User: How can a helical minibinder hold a site that combines a greasy helix with strands presenting hydrophobic side chains, backbone groups and scattered charges? The target is beta-microseminoprotein from Archelosauria.

Target: MNTILACLLALAISMPLSDAYCVFSPFEPGMSNGVVVGCLDKEGNVHEFDSHWRTEDCNDCSCSKTGISCCASSMNPVDYDKEKCESIFNQETCSYKVVEKDDHSKECPVNSWVG

Starting binder: RRRRSRRRRRRRRRQLRIIAEIFYEYYEELATASKNGTLSEEVGAKFIAKALEKLVSRVPLSKAQFKFLKEAMELLAEAVLNA

The two are predicted to dock like this:
């Protein structure tokens, strides 16, 4: 049993850490016609088991028997030409795009993203 | 430069220690419930939820890290339940 725990910790150690984050709400039963069909969120909405949705504050959420998990949906561009280009966040798509400062119709290459 | 690298290593060690603590507590709850004959899929899901709540409150996790740790807990609970 200590061997299994050691393997799990070793695998966790090998994963890169990042500034992106997740939140979790323990399971609350969501009812339809007197039957549990999924998760009840804090706003009173019912989400069926195994469903996925995106919130207005740009989180990707899912429902399971353990509860509702939400993780930030956007990736941040970190390696691009900062002199000629700038990043712009689009709330409707929950994404950044990197464009020329002088002409936002021209996209810039991005060498790396985090999120 | 080297100060930034040392800070990142210290932060990583602390975060990994927290993850290990939470996993150890979670495993002990599973093992105790299995010994007492009270472990079920529902009880296992409650132990997983408690551990996940602790994880996300104490460690900033990426999507990949969260999914990996959640799946690892689910597999461990299933293995203990079927033992």
């Amino acid at each position: 049993m200590n061997t299994i725990l050691a393997c799990l910790l070793a695998l966790a150690i090998s994963m890169p850490l990042s500034d992106a984050y997740c939140v979790f709400s323990p399971f609350e039963p969501g009812m339809s016609n007197g039957v549990v069909v999924g998760c009840l969120d804090k706003e009173g909405n019912v989400h069926e088991f195994d469903s996925h949705w995106r919130t207005e504050d740009c989180n990707d959420c899912s429902c399971s028997k353990t509860g509702i998990s939400c993780c930030a949906s956007s990736m941040n561009p970190v390696d691009y030409d900062k002199e000629k280009c700038e990043s712009i966040f689009n709330q409707e798509t929950c994404s950044y795009k990197v464009v020329e400062k002088d002409d936002h119709s021209k996209e810039c290459p991005v060498n790396s993203w985090v999120g | 430069r080297r100060r930034r690298s040392r800070r990142r290593r210290r932060r990583r060690r602390r975060q990994l220690r927290i993850i290990a603590e939470i996993f150890y507590e979670y495993y002990e709850e599973l093992a105790t419930a299995s010994k007492n004959g009270t472990l079920s899929e529902e009880v296992g899901a409650k132990f997983i939820a408690k551990a996940l709540e602790k994880l996300v409150s104490r460690v900033p996790l990426s999507k990949a890290q969260f999914k990996f740790l959640k799946e690892a807990m689910e597999l461990l609970a299933e293995a203990v339940l079927n033992a």

Expert: It has to cover nonpolar surface while leaving polar groups with partners or access to water. All structures and binding effects here are computed estimates, awaiting experimental confirmation.

User: The first trial changes binder Val56 to Thr in helix 2 and Pro60 to Arg in the following loop. What happens?

Expert: Predicted affinity increases, making this the incumbent, the design that further changes build on. Thr56 keeps valine's contacts with target Cys22, Val23 and Phe24 and adds a hydrogen bond to the Phe24 backbone. Arg60 lies against target Tyr21, where proline only grazed Ser18 and Ala20. Some contacts with target Pro16 and Leu17 disappear, and neither change can be credited alone.

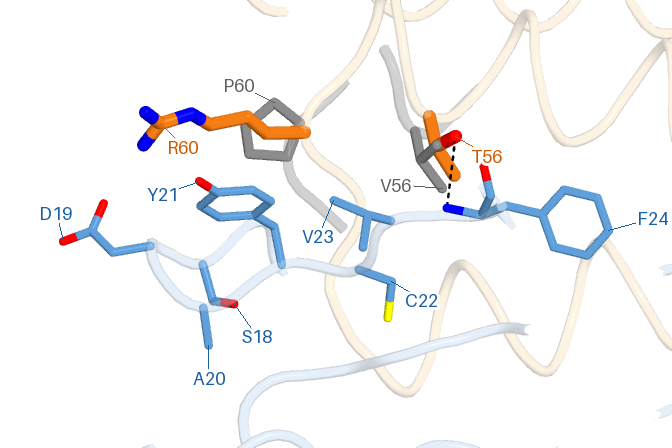
Val56 to Thr and Pro60 to Arg beside target Ser18 through Phe24, with old side chains gray, new ones orange and target residues blue. In every panel, a dashed line is a polar contact in that particular model; the text follows the consensus of the predictions, so the two can differ.

User: What about Tyr24 to Phe in helix 1?

Expert: It is predicted to be tolerated, without gain, so tyrosine stays. Neither ring touches the target steadily, which suggests the hydroxyl matters little.

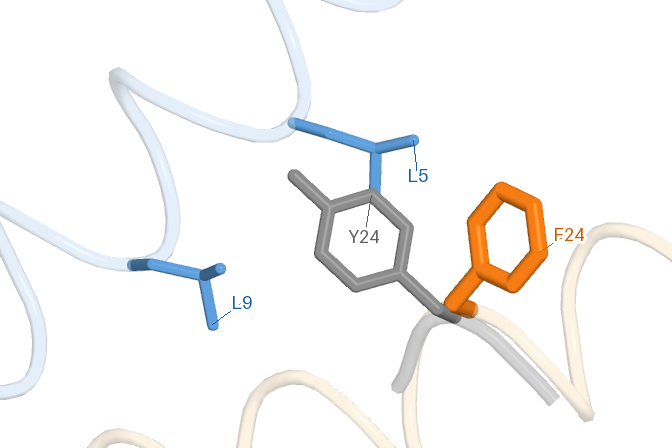
Tyr24 to Phe, with target Leu5 and Leu9.

User: And Thr56 to Asp?

Expert: This is predicted to be severely damaging, leaving no reliable bound arrangement. Threonine fits against target Cys22, Val23 and Phe24, where a carboxylate would probably lose water without finding a compensating charge.

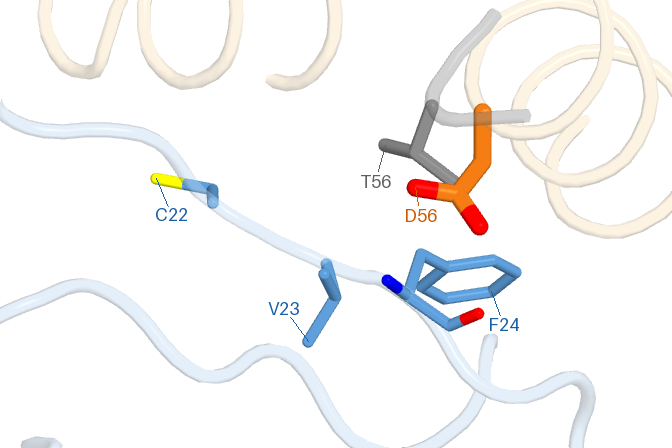
Thr56 to Asp, with target Cys22, Val23 and Phe24.

User: How does Lys63 to Leu in helix 3 fare?

Expert: It underperforms the incumbent in silico. Leucine preserves the contact with target Cys71 but loses the salt bridge to target Asp60, the likely cost.

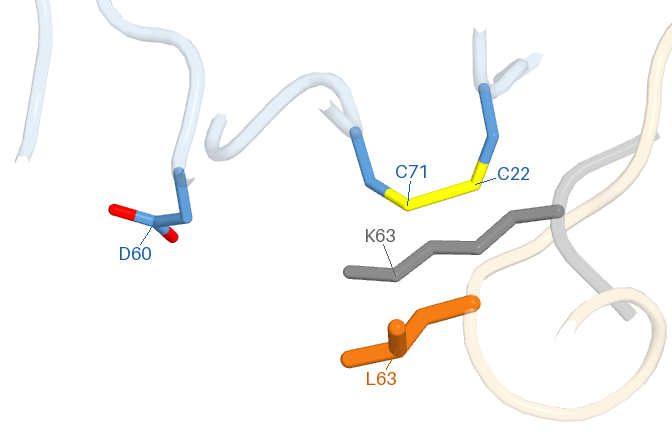
Lys63 to Leu, with target Cys22, Asp60 and Cys71.

User: Suppose Thr56 to Lys comes with Ala64 to Val in helix 3?

Expert: Predicted affinity decreases sharply, and no convincing complex forms. Ala64 only brushed target Met15, so a long, charged lysine in threonine's place against target Phe24 is the likelier cause, though this trial cannot separate them.

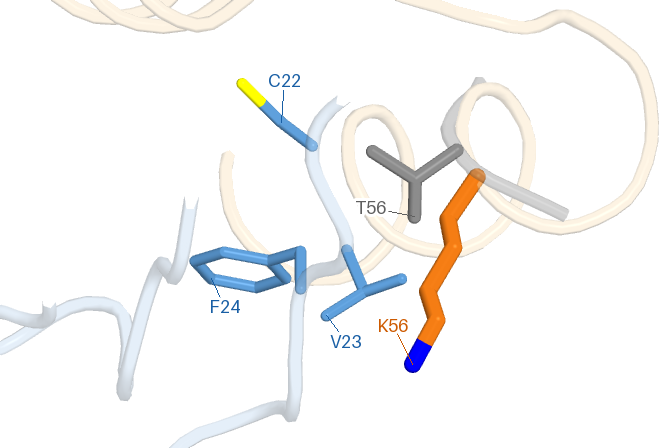
Thr56 to Lys laid onto the earlier pose, with target Cys22, Val23 and Phe24.

User: What of Phe66 to Tyr with Leu76 to Val, both in helix 3?

Expert: The pair is predicted to impair binding. Tyr66 gains a hydrogen bond to target Ser69 but loses phenylalanine's contact with target Phe24. Val76 gives up a faint touch on target Met1, and binder Ala49 leaves target Pro26. Lost packing may outweigh the new bond, with either change responsible.

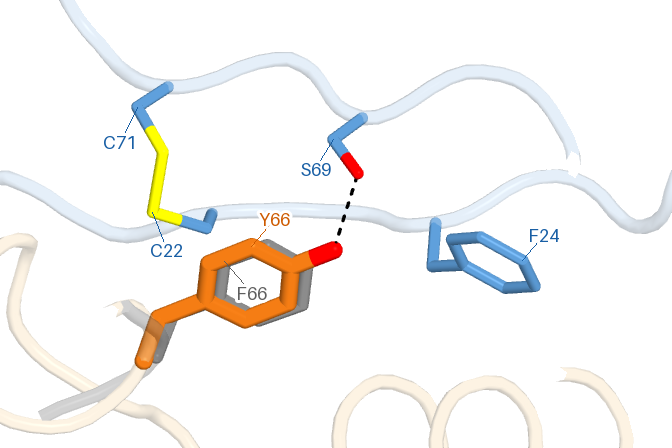
Phe66 to Tyr, with target Cys22, Phe24, Ser69 and Cys71.

User: And binder Gln15 to Met in helix 1 with Glu53 to Tyr in helix 2?

Expert: Together they outperform the incumbent in silico, and both carry forward. Gln15 skimmed target Leu17, while the methionine finds no steady partner. Tyr53 meets target Pro26 as glutamate did. An aromatic face plausibly suits proline's nonpolar ring better, but its contribution is not isolated.

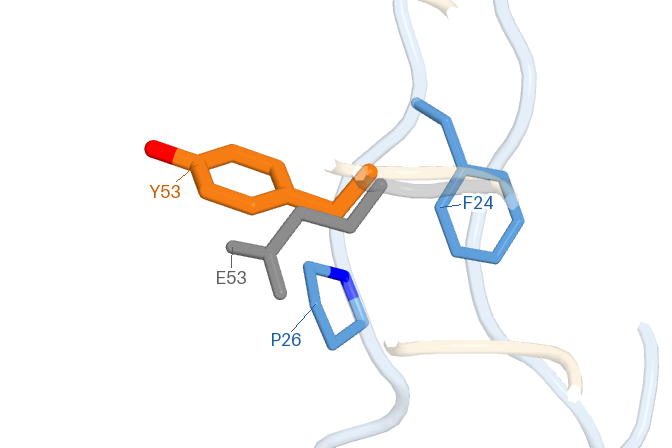
Glu53 to Tyr, with target Phe24 and Pro26.

User: What does binder Tyr24 to Glu do?

Expert: Predicted affinity is essentially unchanged, so the incumbent stands. Glutamate reaches target Leu5 where tyrosine had no stable contact, but neither this nor the shifted packing nearby brings a net benefit.

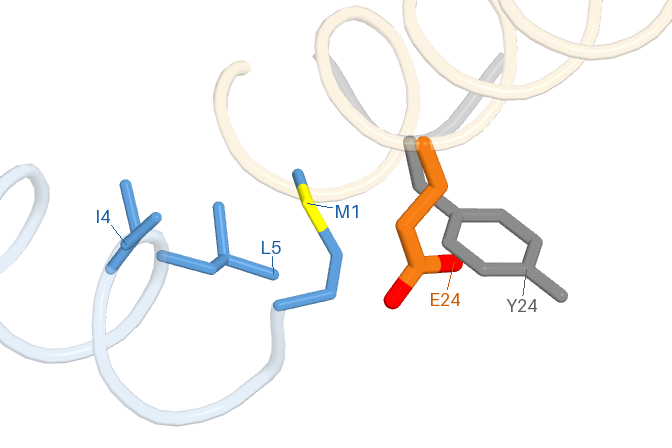
Tyr24 to Glu, with target Met1, Ile4 and Leu5.

User: And Tyr27 to Trp, further along helix 1?

Expert: The change is predicted to be tolerated but is not adopted. The larger ring reaches target Met1, which tyrosine did not steadily touch. A chain end may be too mobile to reward that contact.

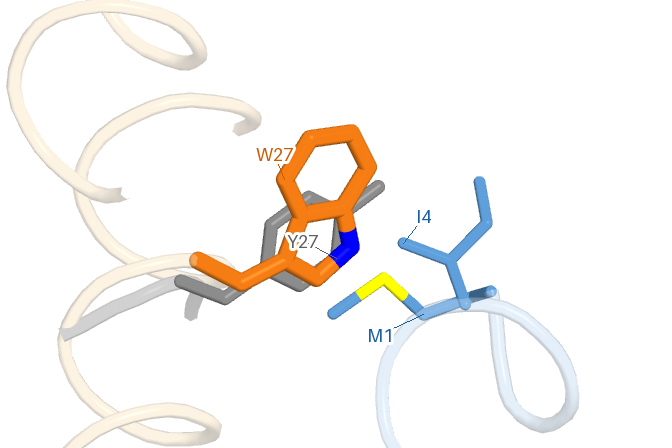
Tyr27 to Trp, with target Met1 and Ile4.

User: How about binder Tyr24 to Met?

Expert: It performs on a par with the incumbent in silico and is set aside. Methionine adds a contact with target Met1, yet aromatic, acidic and flexible nonpolar side chains all fare alike here.

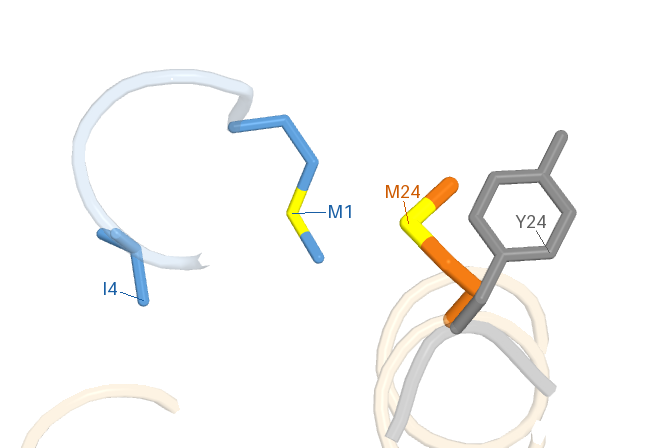
Tyr24 to Met, with target Met1 and Ile4.

User: What if Tyr24 to Glu accompanies Ala49 to Trp in helix 2?

Expert: That is predicted to impair binding severely, with no dependable placement on the target. The glutamate was tolerated alone, which points to tryptophan. Ala49 nestles among target Phe24, Pro26 and Thr66, probably with no room for an indole.

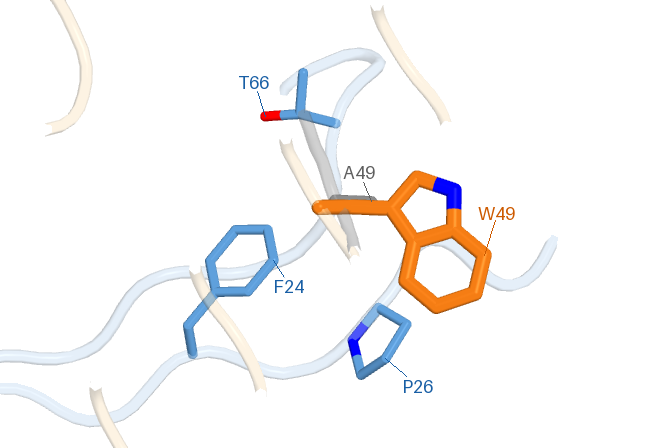
Ala49 to Trp, with target Phe24, Pro26 and Thr66.

User: What follows from binder Gln65 to Glu in helix 3?

Expert: Predicted affinity decreases. Glutamine rests against target Met15, whereas glutamate shifts to target Leu11. Their shapes are similar, so the likely problem is a charge beside these nonpolar residues.

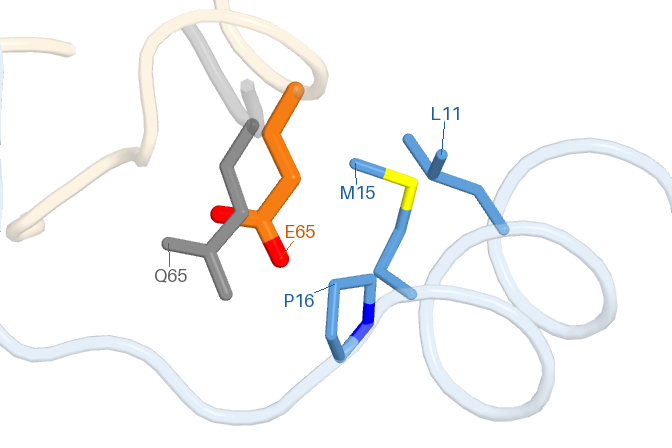
Gln65 to Glu, with target Leu11, Met15 and Pro16.

User: And Ala49 to Lys?

Expert: It underperforms badly in silico, yielding no trustworthy complex. Like tryptophan, lysine probably overfills alanine's space among target Phe24, Pro26 and Thr66, and it may also bury a charge.

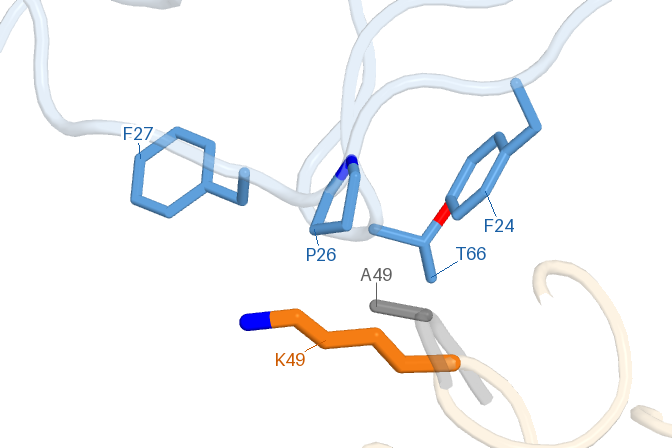
Ala49 to Lys, with target Phe24, Pro26, Phe27 and Thr66.

User: How does binder Ala20 to Glu in helix 1 compare?

Expert: Predicted affinity holds steady, and alanine remains. Glutamate reaches target Leu9, where alanine had no lasting contact, perhaps while keeping its charged tip in water.

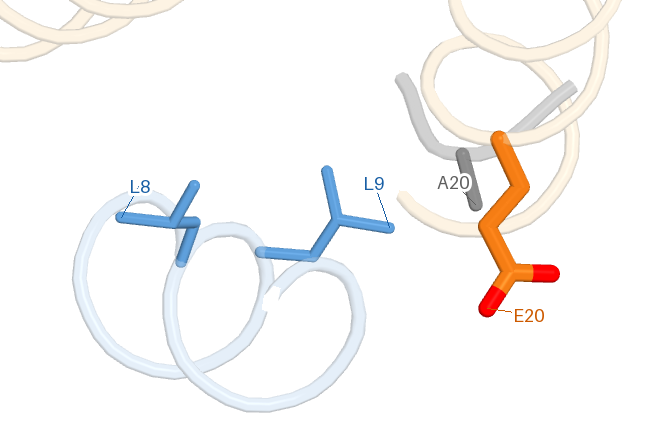
Ala20 to Glu, with target Leu8 and Leu9.

User: What about Arg12 to Ala in the same helix?

Expert: This is predicted to be tolerated, leaving the incumbent in place. Arginine only grazed target Met15 and Leu17, so little seems lost when alanine falls short of them.

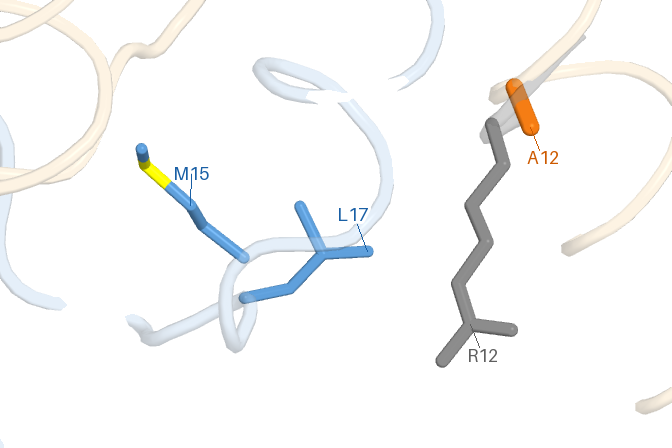
Arg12 to Ala, with target Met15 and Leu17.

User: And Ala45 to Asn in helix 2?

Expert: It is predicted to be advantageous and joins the incumbent. Alanine scarcely reached target Lys65 and Thr66, while asparagine settles against Thr66. The extra reach probably helps, as no new hydrogen bond appears.

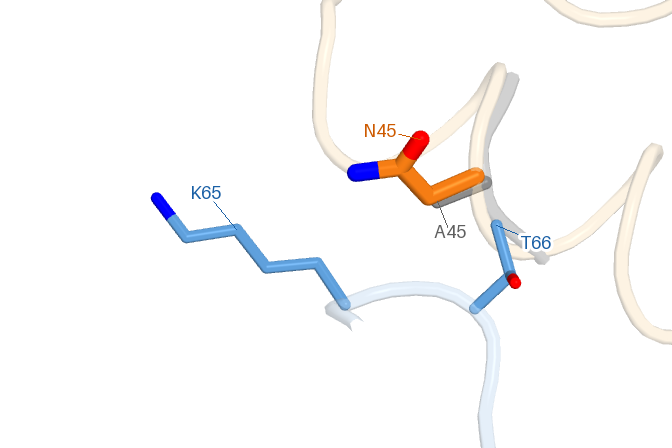
Ala45 to Asn, with target Lys65 and Thr66.

User: What happens with Leu16 to Arg in helix 1?

Expert: The change is predicted to improve binding and is kept. Arginine preserves leucine's contact with target Ile13, presumably through its hydrocarbon stem. Binder Arg11 gains a salt bridge to target Asp19 and binder Phe23 meets target Leu9 and Ala12, although binder Arg60 leaves target Tyr21. The benefit may therefore be indirect, from helix 1 settling differently.

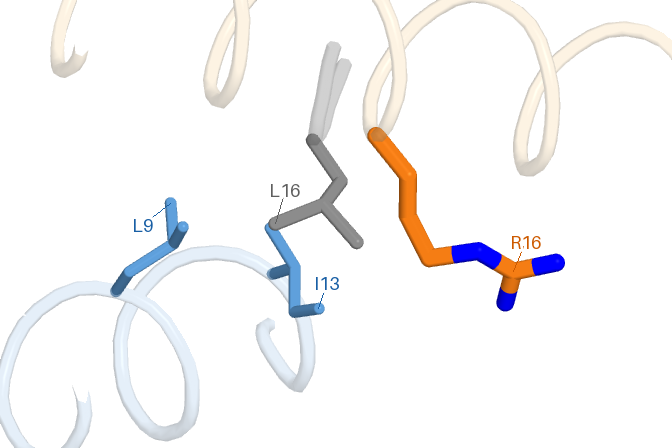
Leu16 to Arg, with target Leu9 and Ile13.

User: And binder Ala20 to Lys?

Expert: Predicted affinity stays about level, so alanine is retained. Lysine turns a marginal touch on target Leu9 into a steady one, but as with glutamate, that contact adds no evident advantage.

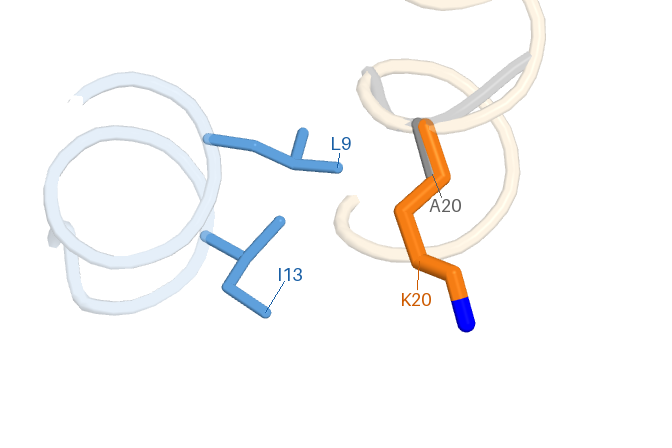
Ala20 to Lys, with target Leu9 and Ile13.

User: Which design is best overall?

Expert: The incumbent carrying Leu16 to Arg, Gln15 to Met, Ala45 to Asn, Glu53 to Tyr, Val56 to Thr and Pro60 to Arg. It greatly outperforms the starting binder in silico, with a confidently modelled interface.

Final binder: RRRRSRRRRRRRRRMRRIIAEIFYEYYEELATASKNGTLSEEVGNKFIAKALYKLTSRVRLSKAQFKFLKEAMELLAEAVLNA

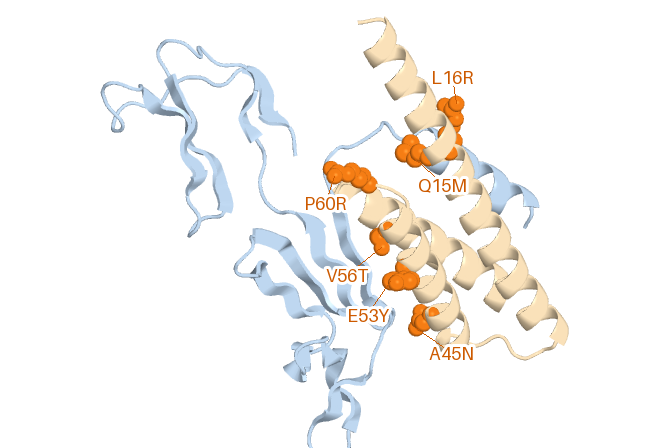
The whole final complex, with the target pale blue, the binder pale orange and side chains that differ from the start as orange spheres.

User: What does this target want from a binder?

Expert: The predictions favor a close fit around target Cys22, Phe24, Pro26 and Thr66. On the binder, that means a small Ala49, a compact, uncharged Thr56 that bonds to backbone, and Asn45 reaching target Thr66. Aromatic Tyr53 and Phe66 also cover this patch, though their support comes from paired changes. Beside it, binder Leu61 makes backbone hydrogen bonds with the target strand, and positive Lys63 pairs with target Asp60.

Along the target's greasy helix and adjoining loop, the predictions favor Arg16 and a neutral Gln65 on the binder, with Ile19, Phe23 and Phe68 supplying nonpolar cover. Binder positions 12, 20, 24 and 27 accept the single changes tried without gain. The things to avoid are bulk at binder position 49, charge at 56, an acid at 65 and loss of the positive charge at 63.